Researcher: A tryptophan on one of the target's helices marks this site, with a tyrosine one turn away and acidic residues nearby. The target is a polymerase beta nucleotidyltransferase domain-containing protein from the Bacteroidota/Chlorobiota group.

Target sequence: MRKNNKIKTLGIDDFKLVAKIKKILNSQFKNSVEDIYCYGSRISKNNKDSDFDLVLVTTKNLDWKKEYQYSKIIIDLGIENNIVFDPQFISKADLKKFTFHPYIQEVISTGQVI

Starting binder, a helical miniprotein of 82 residues: MSEEFRGLSPRLKLAVLAYRRPEFKIGRKLLRRRIRETSSERVVRELFELAEKLQRELAKAVSVEEAERVAEEFVRELKRIQ

In silico complex, binder last:
Amino acid sequence: MRKNNKIKTLGIDDFKLVAKIKKILNSQFKNSVEDIYCYGSRISKNNKDSDFDLVLVTTKNLDWKKEYQYSKIIIDLGIENNIVFDPQFISKADLKKFTFHPYIQEVISTGQVI
Amino acid sequence: MSEEFRGLSPRLKLAVLAYRRPEFKIGRKLLRRRIRETSSERVVRELFELAEKLQRELAKAVSVEEAERVAEEFVRELKRIQ
């Protein structure tokens, strides 16, 4: 069995959980999530006590009701696993358009993509 | 302060503001938690209405100062919803 040595600061179970979130959301919302960036102190500083910051890159901009529906699924799964997720949602178009914005650069440069 | 928020989509403004302002980040988490945990349909409706208002008002903000005022009002309104 070969270990994936490209995973830096997160344990394998953390990444498996985020991958599960992506699969569930794409099953329920018609392949709407392209990528999930795992970033923030949990990733960059290996701080397991900090919130698990996520940026979900979606195919279209979400309205607030859809954002809540996605967030509820993410947060419920986090509760089951004793993890506090903090999701943000950015469309693929926004990620591309604002690539050089300091926030986007922070997410891309320090984050792990699923 | 700068016009950091000029031109950003409402979604990106929310993400940037949450990244910069811990009280706002905490408030948004509390909003989500309260919607999940509250049994009152009136309170849930008011919390959803507050979330929609936040998005509309933040869409108008172009300066950091304007966005911070929107964030402060959101936190105050959240506290008033019983």

Modeller: Those aromatic residues are the target's W64 and Y68. All structures and binding outcomes here are computer predictions, with nothing measured. Each variant is compared with the parent, the best design up to that point.

Researcher: The binder's L8 sits in a loop against target F98 and H101. What is the expected effect of L8M on binding?

Modeller: It is expected to enhance binding greatly, and this variant becomes the parent. M8 touches the same residues, so the contacts alone don't explain the size of the gain. Its flexible, unbranched chain may fit those rings better. Nearby, binder E4 gains a hydrogen bond to H101.

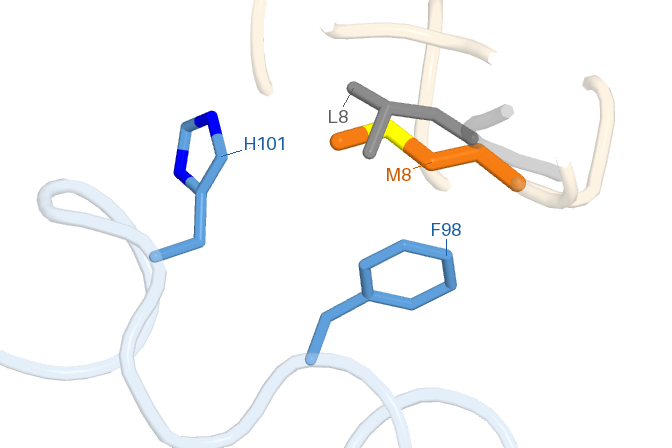
Binder substitution L8M beside target F98 and H101, with the old side chain gray, the new one orange and target residues blue. In every panel, a dashed line is a polar contact in that particular model; the discussion ignores those that don't recur across predictions.

Researcher: Binder L78, in helix 5, has no lasting contact with the target. Would you expect L78A to destabilise the complex?

Modeller: No, stability likely stays the same, and the parent stands. A78 is also away from the interface.

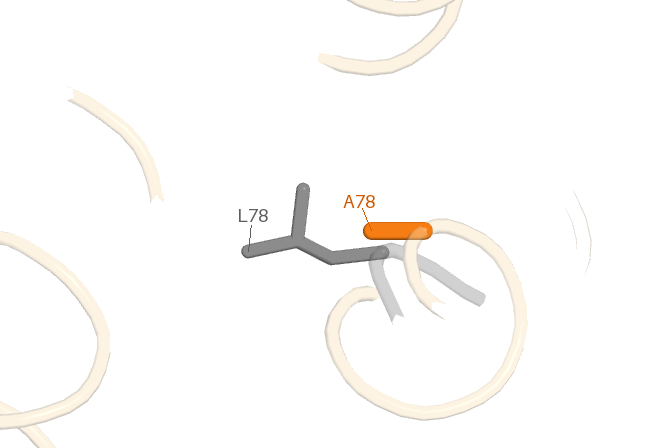
L78A, with no target residue near enough to be drawn.

Researcher: In helix 2, binder R11 forms a salt bridge with target E67. How would you classify R11L?

Modeller: As affinity-enhancing in the prediction, so it is carried forward. L11 lies against target L62 and E67, and binder L12 picks up target I90. Nonpolar contact seems to be worth more here than the charge pair.

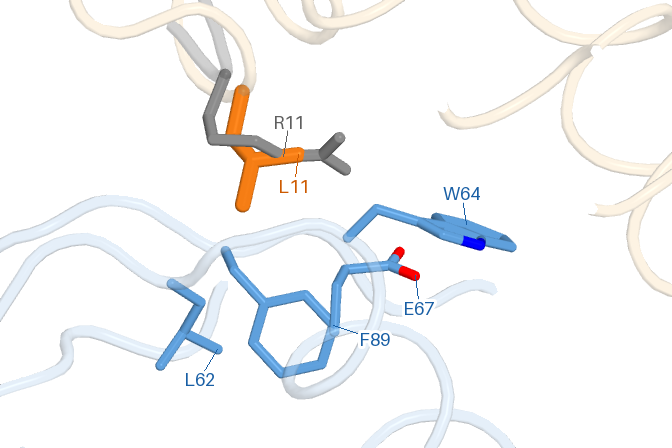
R11L with target L62, W64, E67 and F89.

Researcher: Next door, binder L12 touches target I90, D94, F98 and Y103. Does L12N raise, lower or preserve binding?

Modeller: It lowers predicted binding sharply, so L12 stays. N12 keeps I90 and hydrogen-bonds to D94, but loses F98 and Y103. A polar amide is probably a poor replacement for leucine in this largely hydrophobic patch.

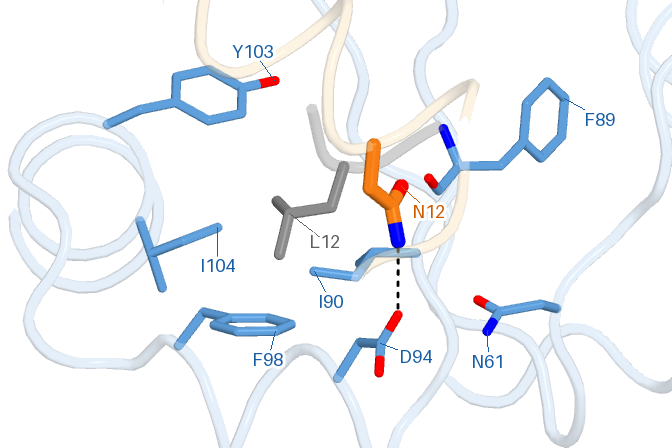
L12N among target residues including I90, D94, F98 and Y103.

Researcher: Binder F48, in helix 4, rests against target W64 and Y68. Is F48I harmful or helpful?

Modeller: Neither; it is predicted to be roughly neutral and is not kept. I48 only grazes W64 and leaves Y68, which suggests that the phenylalanine contributes little.

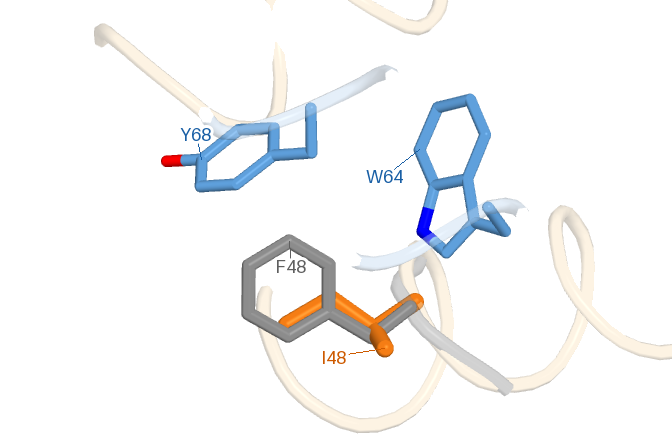
F48I beside target W64 and Y68.

Researcher: Take E4Q+M8V+K29H. Binder E4, in helix 1, hydrogen-bonds to target H101, and M8 touches F98 and H101. K29, in helix 3, pairs with target D51 and touches D86. Is the set worth keeping?

Modeller: No, predicted binding declines steeply. Q4 hardly reaches H101, the shorter V8 retains only F98, and H29 stays against D86 without the D51 salt bridge. Any of these losses could matter, and this variant cannot separate them.

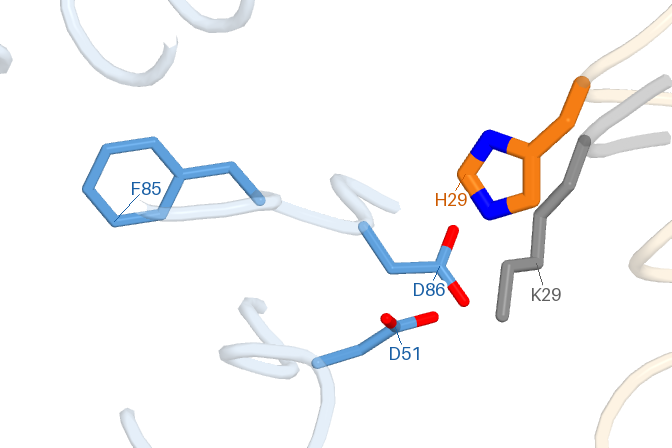
K29H with target D51, F85 and D86.

Researcher: In helix 2, binder A15 touches target Y103, and V16 touches H101 and Y103. In helix 3, binder R28 pairs with target D86 and contacts Q88. What should I expect from A15M+V16L+R28L?

Modeller: Expect much weaker binding, so the parent is unchanged. M15 adds Q88 and L16 adds target I104, but L28 loses the salt bridge and merely brushes W64 and Q88. Binder E4 and M8 also let go of H101. Crowding in helix 2 or the lost charge could be responsible.

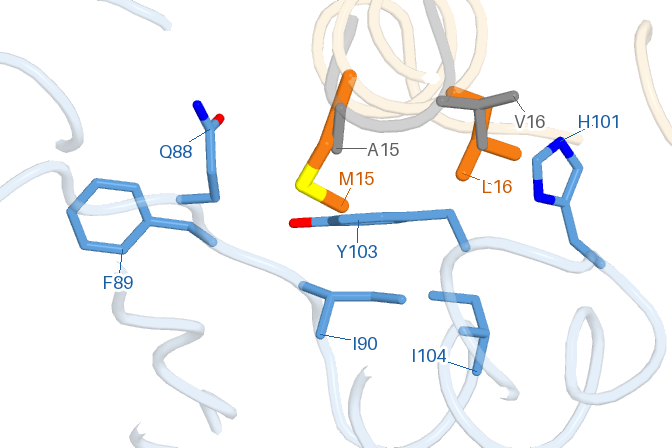
V16L and A15M near target residues including Q88, H101, Y103 and I104.

Researcher: Binder G7, in helix 1, lightly touches target D94, K97 and F98. Would G7A destabilise the complex?

Modeller: No, the complex is likely about as stable, and G7 stays. A7 only skims K97 and F98. Binder E4 loses its hold on H101 without evident cost, so that hydrogen bond looks dispensable.

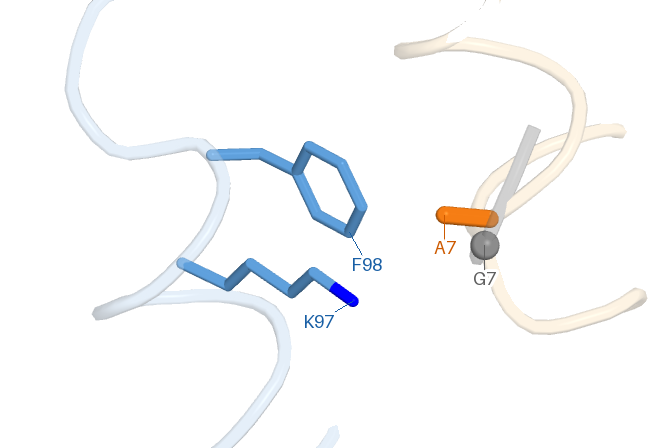
G7A beside target K97 and F98.

Researcher: Binder L11 lies against target L62 and E67. Is L11M affinity-enhancing, affinity-reducing or neutral?

Modeller: Neutral in the prediction, so leucine remains. M11 keeps E67 and loses L62. A flexible nonpolar chain of similar size apparently serves about equally well.

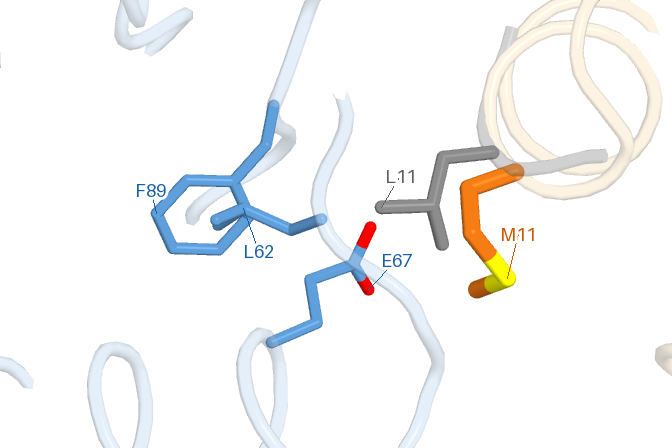
L11M with target L62, E67 and F89.

Researcher: Binder R32, in helix 3, forms salt bridges with target E67 and D86. It also touches P87 and hydrogen-bonds to its backbone. Does R32Y raise, lower or preserve binding?

Modeller: It lowers predicted binding and is dropped. Y32 meets target W64, Y68 and S71 and hydrogen-bonds to E67, while binder R28 switches from D86 to E67. The rigid ring may fit this space poorly or unsettle its neighbours.

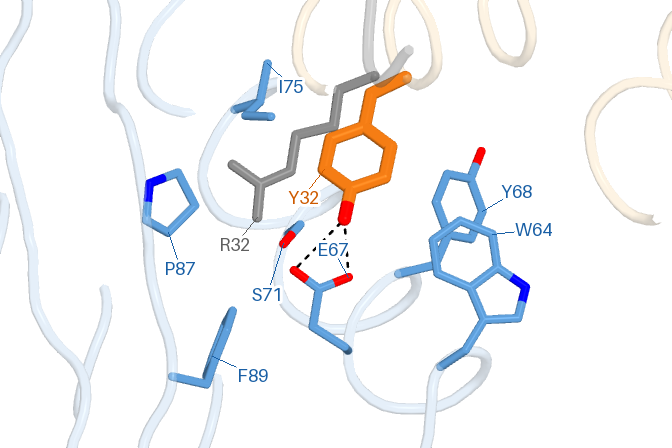
R32Y among target residues including W64, E67, Y68, S71 and P87.

Researcher: Now L11V+V16E+R20K, all in helix 2. Binder L11 touches target L62 and E67, V16 touches H101 and Y103, and R20 has no persistent partner. Harmful or helpful?

Modeller: Very harmful, according to the prediction, so none is kept. V11 trades its partners for target Q88, E16 hydrogen-bonds to H101 but leaves Y103, and K20 stays out of contact. The shorter residue at 11 and the charge beside an aromatic patch are both plausible causes.

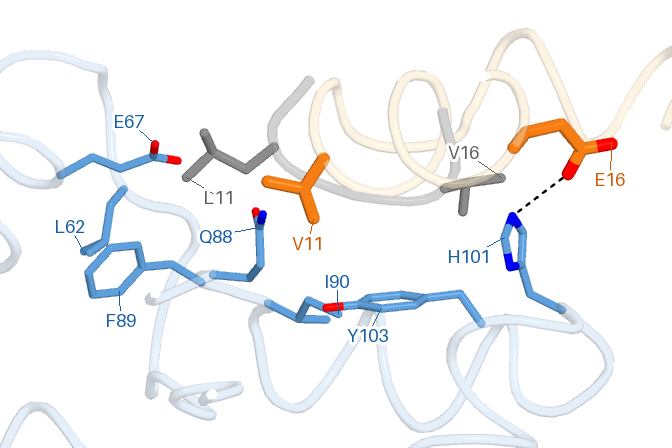
L11V and V16E with target residues including L62, E67, Q88, H101 and Y103.

Researcher: Binder S9, in the loop, hydrogen-bonds to target D94. Binder A15 touches target Y103, and F48 meets W64 and Y68. Would S9P+A15N+F48E be worth adopting?

Modeller: Yes, predicted binding improves, and this is the new parent. P9 gives up the hydrogen bonds and nestles against target N61 and D94. N15 touches Q88 and Y103, while E48 leaves the interface. Binder L11 shifts from L62 toward D63 and W64. Proline may stiffen the loop and asparagine may suit the polar Q88, but no single substitution can take the credit.

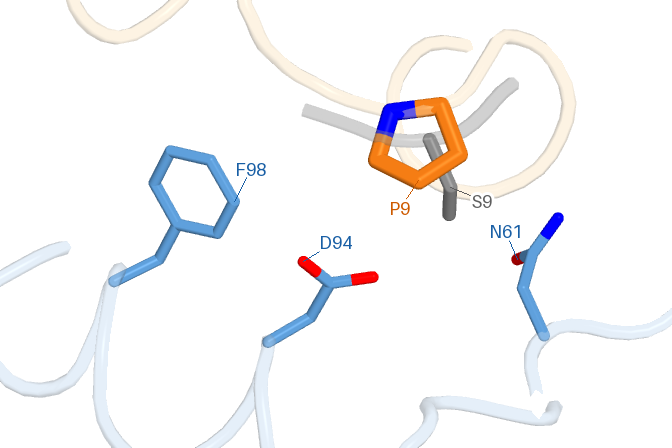
S9P beside target N61, D94 and F98.

Researcher: Binder P9 now contacts target N61 and D94. K25, in helix 3, pairs with target D53 and D86, and E52, in helix 4, grazes W64 and K65. What is the expected effect of P9F+K25H+E52R?

Modeller: It is expected to diminish binding severely, and the parent stands. The binder cannot be placed reliably, so its new contacts are unknown. A bulky ring in the loop, a lost charge near the aspartates, or arginine near K65 might each contribute.

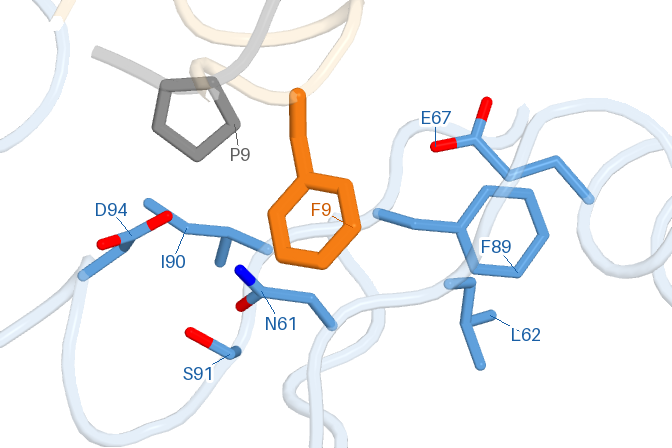
P9F with target residues including N61, L62, F89 and D94.

Researcher: In this parent, binder L11 touches target D63, W64 and E67. Would you expect L11I to destabilise the complex?

Modeller: Yes, it is likely destabilised by a large margin, so L11 stays. The binder shifts, placing I11 against target V55, Q88, I90 and Y103. Isoleucine branches next to the backbone, as does valine, which was in another unfavourable variant. Leucine and methionine do not, so shape probably matters as well as hydrophobicity.

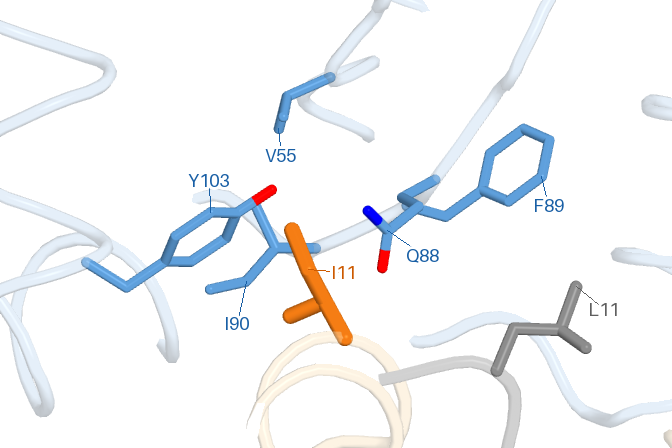
L11I, with the old binder laid onto the new pose, near target V55, Q88, F89, I90 and Y103.

Researcher: Binder L31, in helix 3, touches target W64, and R32 engages E67, S71, D86 and P87. Binder Q55, in helix 4, touches target D63 and hydrogen-bonds to the W64 backbone. How would you classify L31F+R32K+Q55W?

Modeller: As neutral for predicted affinity, and it is not carried forward. F31 stays on W64, and W55 lies against D63 and W64. K32 keeps the E67 salt bridge and the P87 backbone bond and hydrogen-bonds to S71, but loses D86. The added rings bring no net gain, though opposing effects could cancel.

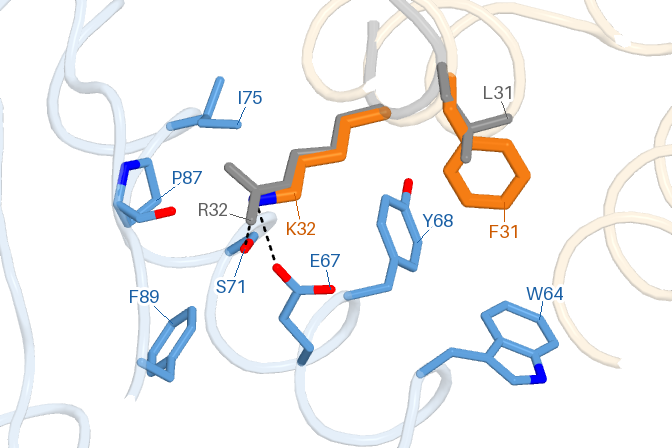
R32K and L31F with target residues including W64, E67, S71 and P87.

Researcher: Binder E52 makes only glancing contact with target W64 and K65. Does E52Y raise, lower or preserve binding?

Modeller: It preserves predicted binding, and E52 stays. Y52 does settle against W64, but extra aromatic contact there again seems to add little.

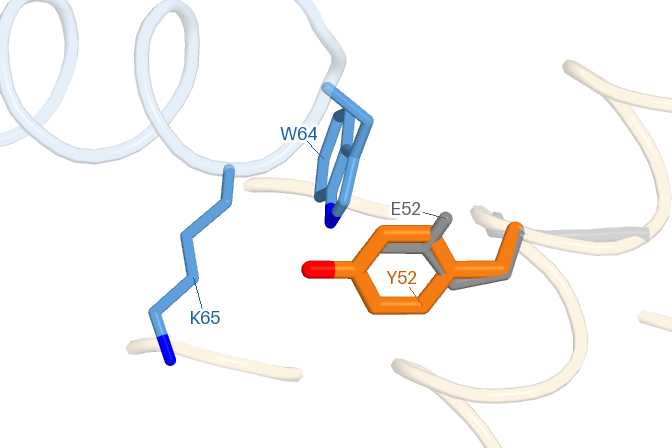
E52Y beside target W64 and K65.

Researcher: Binder R32 pairs with target E67 and D86 and contacts S71 and P87. Is R32Q harmful or helpful?

Modeller: Neither; the prediction is roughly neutral, so the parent stands. Q32 loses the salt bridges and only brushes target Y68 and S71. The charge therefore looks dispensable in this parent. Tyrosine's penalty, though seen in an earlier parent, may have more to do with its bulk.

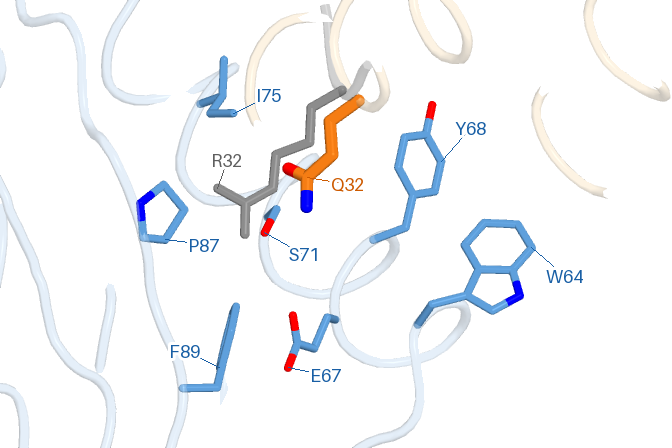
R32Q among target residues including E67, Y68, S71 and P87.

Researcher: Which design is best overall?

Modeller: The one carrying L8M+S9P+R11L+A15N+F48E. It is predicted to bind far better than the start, and its interface is modelled with confidence.

Final binder: MSEEFRGMPPLLKLNVLAYRRPEFKIGRKLLRRRIRETSSERVVRELEELAEKLQRELAKAVSVEEAERVAEEFVRELKRIQ

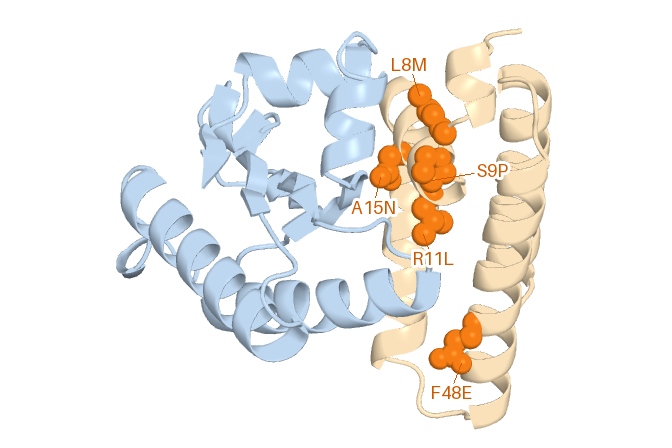
The final complex, with the target pale blue, the binder pale orange and the side chains that differ from the start as orange spheres.

Researcher: So what does this target want from a binder?

Modeller: The predictions favour well-fitted nonpolar side chains in the binder's first loop and helix 2. The clearest cases are methionine at 8 against target F98 and H101, leucine at 12 against I90 and F98, and leucine or methionine at 11 near E67. Binder P9, N15 and E48 are favoured as a set. Binder V16 and Y19 cover the target's H101 to E106 stretch, though neither is changed alone.

Binder K25, R28 and K29 face target D51, D53 and D86. Keeping them positive looks prudent, although the evidence comes only from combined substitutions. Position 32 tolerates glutamine, and lysine within a set, while extra aromatic rings around target W64 offer no predicted gain. The predictions argue against asparagine at 12, branching next to the backbone at 11, and tyrosine at 32.